Fitting a minibinder to a TtsA-like glycoside hydrolase

This site posed a problem of mixed chemistry. Acidic, glycine-rich loops offered charges and backbone groups to pair with, while neighbouring helices presented aromatic rings among arginines. The target was a TtsA-like glycoside hydrolase family 108 domain-containing protein from Alphaproteobacteria, and the binder was a largely helical chain of 66 residues.

Target sequence: MADTFPKCLAFTLTQEGGFVDNPEDPGGATNFGITLGTLRGWLGDDALGVEAIKDIPQSTVDAIYRADYWNRVMAESLPAGLDLMVFDHGVNAGPAVSARLLQQSLGFTGAAVDGAIGPVTQKAADVADPLATIAQLAALQSAYYHGLRGYDVFGRGWLARVERRKETAMAMAETASGT

Starting binder: EDFLERLLRASPEEGYELLMEFRERLPESQRNLSNEELARLFRRRYPSVARRIFGFGFEIEDFEER

This is the structural model for those sequences.
Amino acid sequence: MADTFPKCLAFTLTQEGGFVDNPEDPGGATNFGITLGTLRGWLGDDALGVEAIKDIPQSTVDAIYRADYWNRVMAESLPAGLDLMVFDHGVNAGPAVSARLLQQSLGFTGAAVDGAIGPVTQKAADVADPLATIAQLAALQSAYYHGLRGYDVFGRGWLARVERRKETAMAMAETASGT
Amino acid sequence: EDFLERLLRASPEEGYELLMEFRERLPESQRNLSNEELARLFRRRYPSVARRIFGFGFEIEDFEER
């Protein structure tokens, strides 16, 4: 099976932006959505300076996103397109929120919506209609943002990302069905 | 609880409350900014936090009113 992580990450990185460094920002210097603090922890080197994050290698960016987001939502086990929907939402809103919305899109309710993407959730995703599931998940992701305080200020940006995510995910699912 | 530490761990769900706390920490002359103006100032001050909480579309809105 082809590894879809590079394509999903490329989508996410266009949304996260490039290098910024404001001394007042407690997150510190940041590049590709990764803070200097995260990089220091990842490499085990608290002495790393701003140039380390500014010049962060792509292989390090890939490894961090795979470990902290892709693996946390078990995206490798999800059908093409649905993996992007869950991965990218998990980057923005957190892996646990994203996993629970996936389960809701698959018809899970109550205590079964636990954010643990195990074999039962994986099988449900495998047998579901991919385009219908992506559409349902996009609706749930949009509803998540509509329910947040501050939607009037930030909601256009949140919903635009959901729409771009949905469009790319559906294209991925259609390509996979052609094989 | 340190405001800066809460910014480090913030999620979109916490964004509005953090923005209102940011307002209260501004000089009095800046506390009457609209929520959009306040969010722009917040982003200038804490760009990594703003990217995590508010996303890219926030920047596009800043320039469409001209």

Every structure and effect described here came from computational prediction, and none was measured. Each design carried one mutation in the binder and was compared with the incumbent, the best design up to that point.

The mutation E64Q kept predicted binding steady. Neither the acid nor the amide made lasting contact with the target from this position in the binder's C-terminal tail, so there was no pairing to lose. The starting design remained the incumbent.

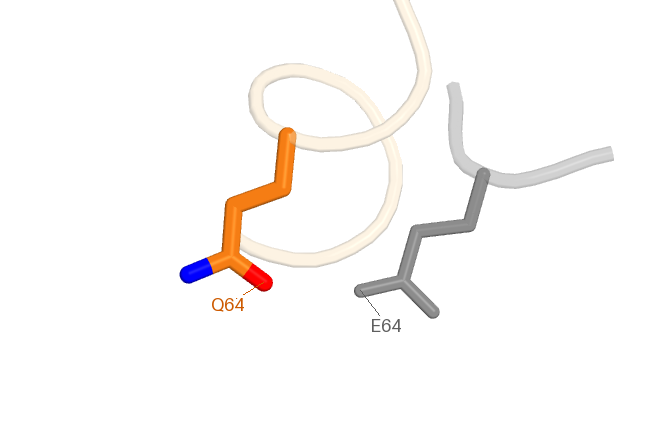
E64Q, with the old binder laid onto the new pose, the old side chain in gray and the new in orange; target residues, blue in close-ups, are too distant to appear. In every panel, a dashed line is a polar contact in that particular model; some don't hold up in repeat predictions, and the text doesn't count them.

For F56K, the prediction was that binding stayed flat. The phenylalanine, early in the tail, had rested against target Q15 and E16. Lysine kept those contacts, reached target G17 and hydrogen bonded to the backbone of target T14, while binder F58 settled against target F154. These additions brought no net benefit, and the mutation was dropped.

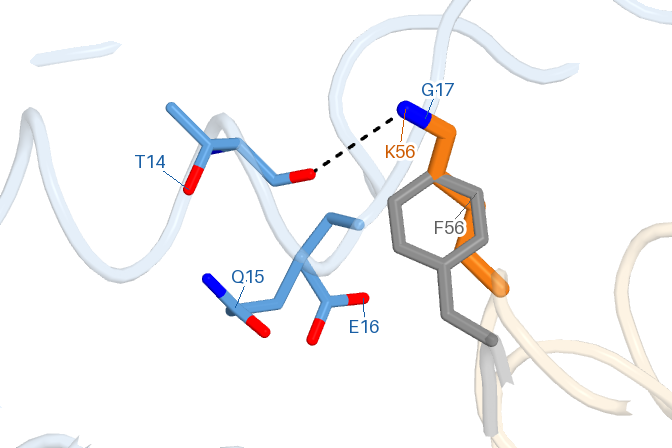
F56K with target T14, Q15, E16 and G17.

Following E36L, modelled affinity was maintained relative to the incumbent. Glutamate and leucine alike only grazed target V153 from helix 3, probably too lightly for a greasier side chain to matter. The glutamate stayed.

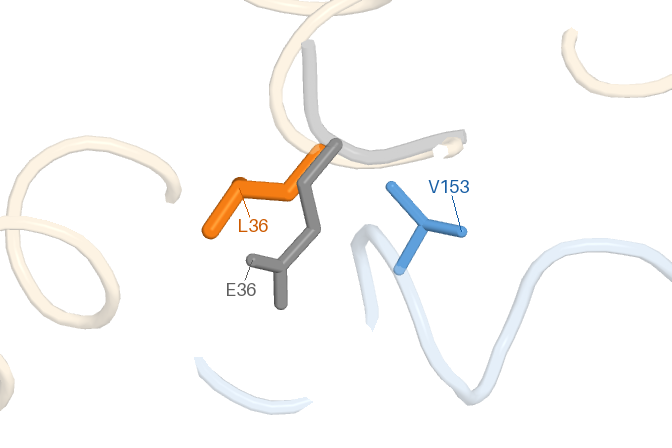
E36L with target V153.

The next design carried Y16N, and predicted affinity worsened. The tyrosine in binder helix 2 had lain against target R149 and G150. A broad ring can cover an arginine's long side chain and the backbone exposed at a glycine, which a short amide does poorly. The mutant could not be placed on the target with confidence, so that explanation was only an inference. Tyrosine was retained.

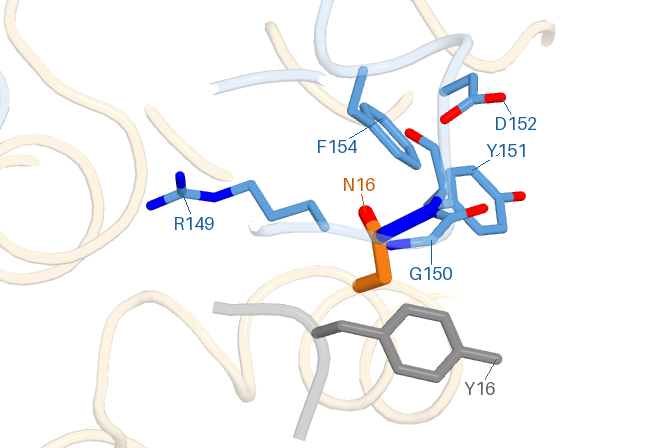
Y16N with target R149, G150, Y151, D152 and F154.

E61Q left computed binding steady. In the binder's tail, glutamate had formed a salt bridge with target R156, whereas glutamine simply leaned on that arginine. The charge pair apparently contributed little, as is common when water can compete for both partners. The incumbent stood.

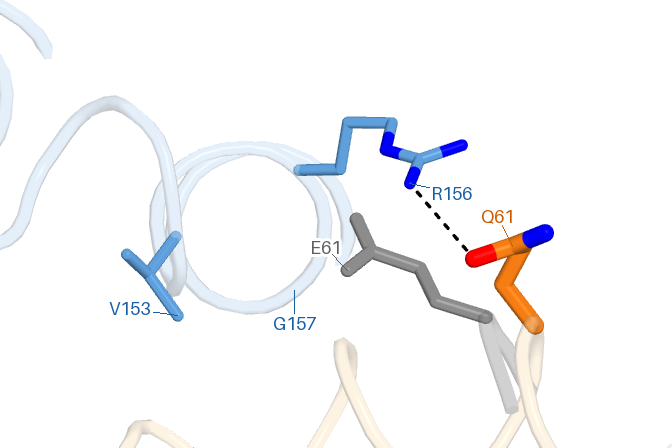
E61Q with target V153, R156 and G157.

With F58N, the prediction was that binding went up by a large margin. The tail phenylalanine had only brushed target G157, and the asparagine only brushed target G17. The gains lay elsewhere: binder E13 hydrogen bonded to target Y144, binder I53 packed against target F154, and binder G55 made a backbone hydrogen bond with target R161. Binder F56 lost its contact with target E16. Removing a bulky, poorly engaged ring may have let the tail and the adjoining helix 4 settle differently. This design became the incumbent.

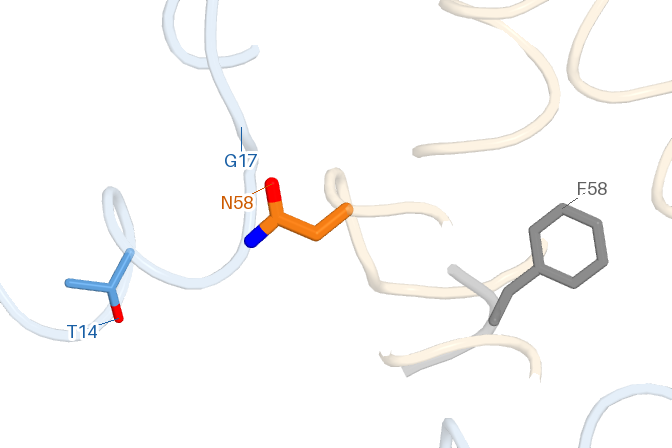
F58N with target T14 and G17, the old binder laid onto the new pose.

After R45N, modelled affinity decreased against the new incumbent. The arginine at the end of helix 3 had packed against target E24 and formed a salt bridge with it. Asparagine, short and neutral, merely skimmed target N22, E24 and D25. Binder I53, G55 and F56 also lost their respective contacts with target F154, R161 and G157. The arginine's reach and charge seemed to anchor the binder on this acidic loop, and it was kept.

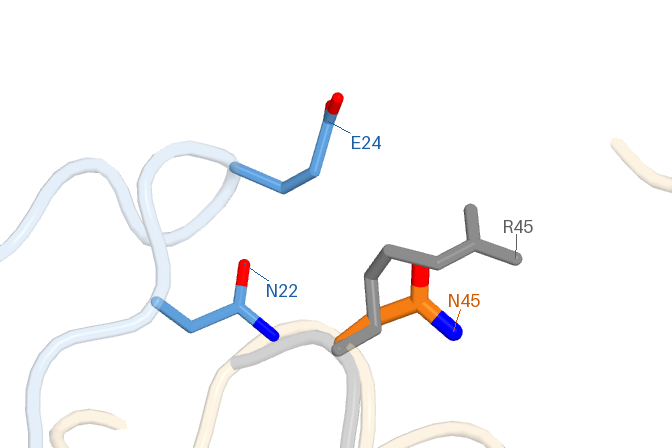
R45N with target N22 and E24.

Then came N58Q, with predicted affinity maintained. The longer amide gave up asparagine's faint touch on target G17 and found no lasting partner. This suggested that the earlier gain owed more to losing phenylalanine than to any specific bond from asparagine. N58 stayed.

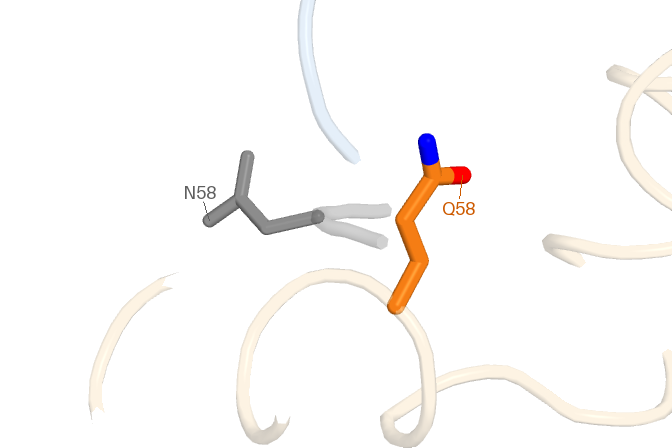
N58Q, with the old binder laid onto the new pose and no target residue near enough to draw.

R51Y held computed binding level. From helix 4, arginine had hydrogen bonded to the backbone of target E16 and G18 and packed against target G17 and V20. Tyrosine instead lay against target E16 and G33, with a backbone hydrogen bond to target N92, while binder S48 moved from target T30 to G27. One set of contacts appeared to compensate for the other, and the incumbent was unchanged.

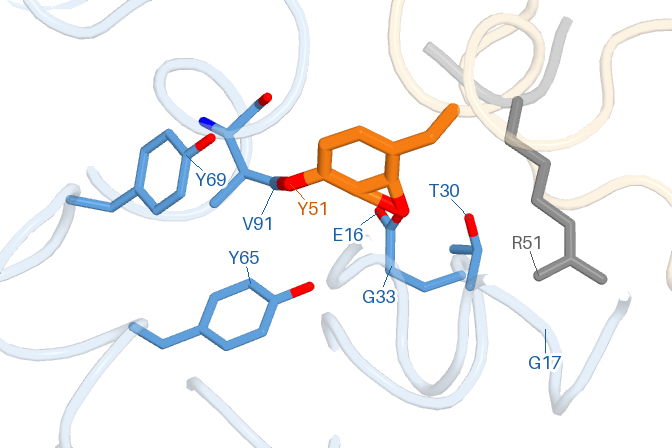
R51Y with target E16, G17, T30, G33, Y65, Y69 and V91.

For R66K, binding was predicted to be flat. Both versions of the binder's C-terminal residue were positively charged, and neither engaged the target consistently. The mutation was set aside.

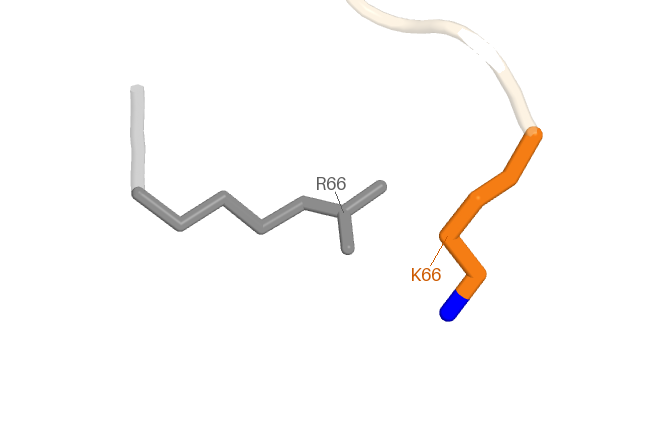
R66K, with the old binder laid onto the new pose and no target residue near enough to draw.

Following F54S, modelled affinity increased. The phenylalanine in helix 4 had packed against target F154 and made a backbone hydrogen bond with target W158. Serine only grazed those residues and target N92, while binder L19 shifted from target F154 to V153. The ring may have crowded this aromatic patch, though the contacts alone did not explain the gain. The new incumbent carried both F58N and F54S.

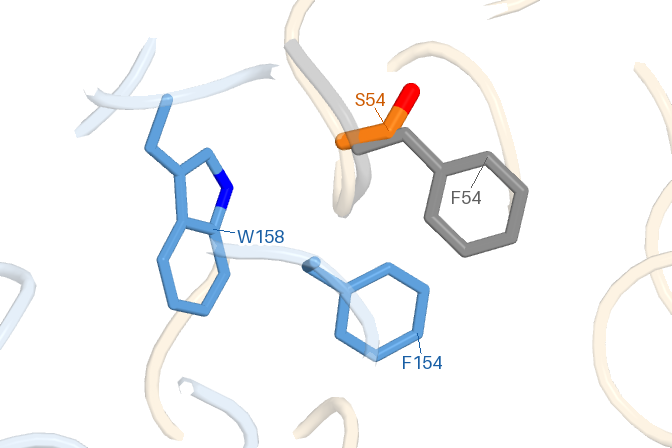
F54S with target F154 and W158.

Next was E13P, and predicted affinity was maintained. Near the start of helix 2, glutamate had hydrogen bonded to target Y144 and packed against both it and target L148. Proline, often tolerated in a helix's first turn, kept only the L148 contact. The hydrogen bond therefore seemed dispensable, despite having appeared with F58N. E13 remained.

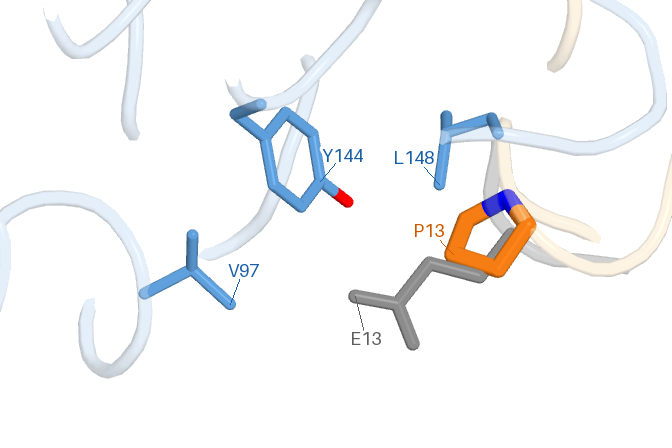
E13P with target V97, Y144 and L148.

L19T lowered computed binding sharply. The leucine in helix 2 had packed against target V153. Threonine touched both target V153 and F154, but the binder sat in a different pose. Shorter, more polar and less suited to a helix, threonine plausibly failed to support the original seating on this hydrophobic surface. Leucine was retained.

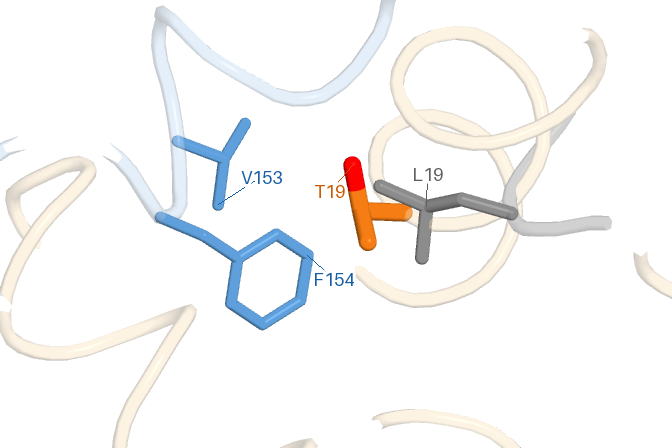
L19T with target V153 and F154.

With R44E, the prediction was for flat binding. This helix 3 position made a backbone hydrogen bond with target N22 both before and after the charge reversal. Unlike its binder neighbour R45, it apparently depended little on its side chain. The incumbent stood.

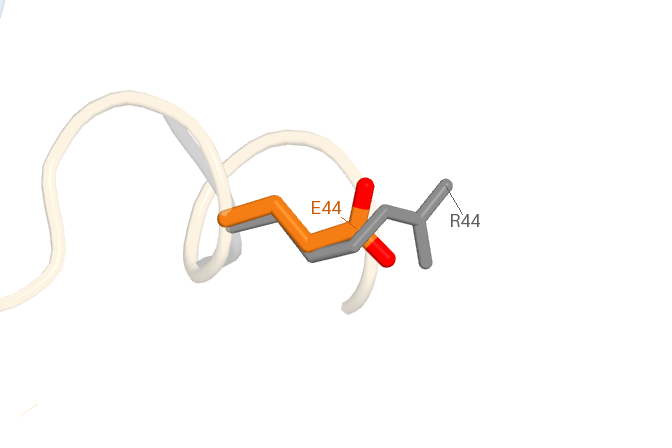
R44E, with no target residue near enough to draw.

After L4K, modelled affinity was maintained. Both leucine and lysine packed against target P26 from helix 1, the lysine presumably using the hydrocarbon stretch of its side chain. The mutation was not adopted.

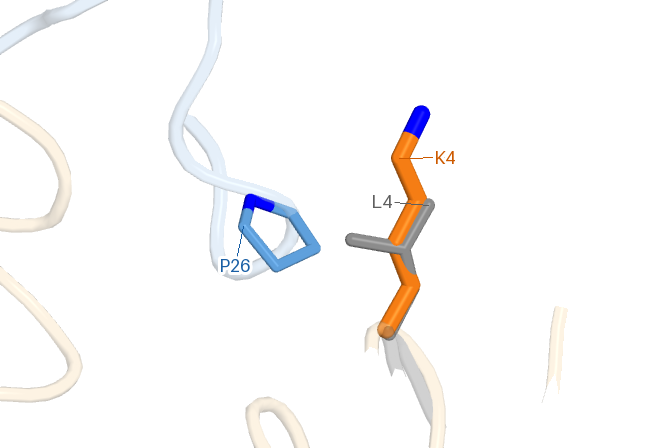
L4K with target P26.

Another design carried I60Y, and predicted affinity held. The tail isoleucine had no stable partner on the target. Tyrosine reached target T14, Q15 and R164, but apparently too lightly to help, so isoleucine stayed.

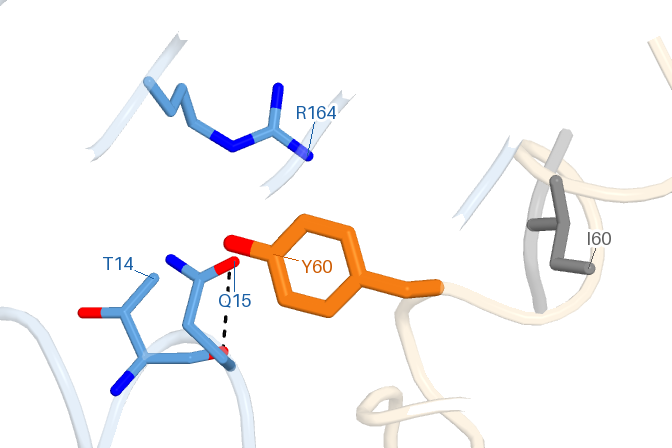
I60Y with target T14, Q15 and R164, the old binder laid onto the new pose.

I60V kept computed binding steady. The smaller valine, like isoleucine, made no lasting contact with the target, consistent with a tail position indifferent to size. The incumbent was again unchanged.

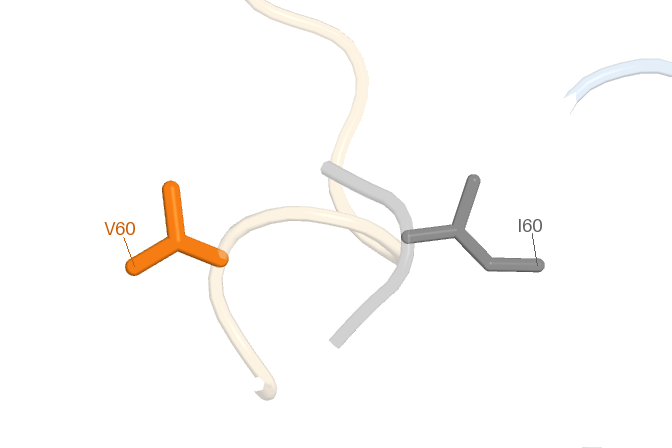
I60V, with the old binder laid onto the new pose and no target residue near enough to draw.

The best design overall carried F58N and F54S. It was predicted to bind far better than the starting design, with a confidently modelled interface.

Final binder: EDFLERLLRASPEEGYELLMEFRERLPESQRNLSNEELARLFRRRYPSVARRISGFGNEIEDFEER

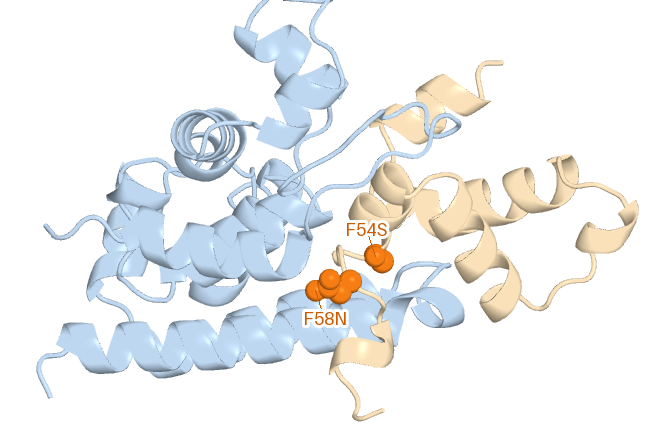
The whole final complex, with the target in pale blue, the binder in pale orange and the side chains that differ from the start as orange spheres.

The predictions favored a broad ring at binder position 16 against target R149 and G150, a leucine-like hydrophobe at 19 against target V153, and a long positive side chain at 45 for target E24. Each preference rested on one replacement, and in each case a short polar residue was the thing to avoid. Binder L7, L8 and Y46 also covered target P26, P47 and S48 met target D25, P12 lay against target Y145 and W158, and I53 met target F154, but those binder positions were never varied.

At binder positions 54 and 58, the predictions favored avoiding phenylalanine, with serine at 54 and either amide at 58. Positions 4, 13, 44 and 51 touched the target yet tolerated quite different chemistry, and changes from position 60 onward made little difference. The modelled target favored a binder that gripped both its acidic loop and the surface around V153, with small or polar side chains at those two positions near the end of helix 4.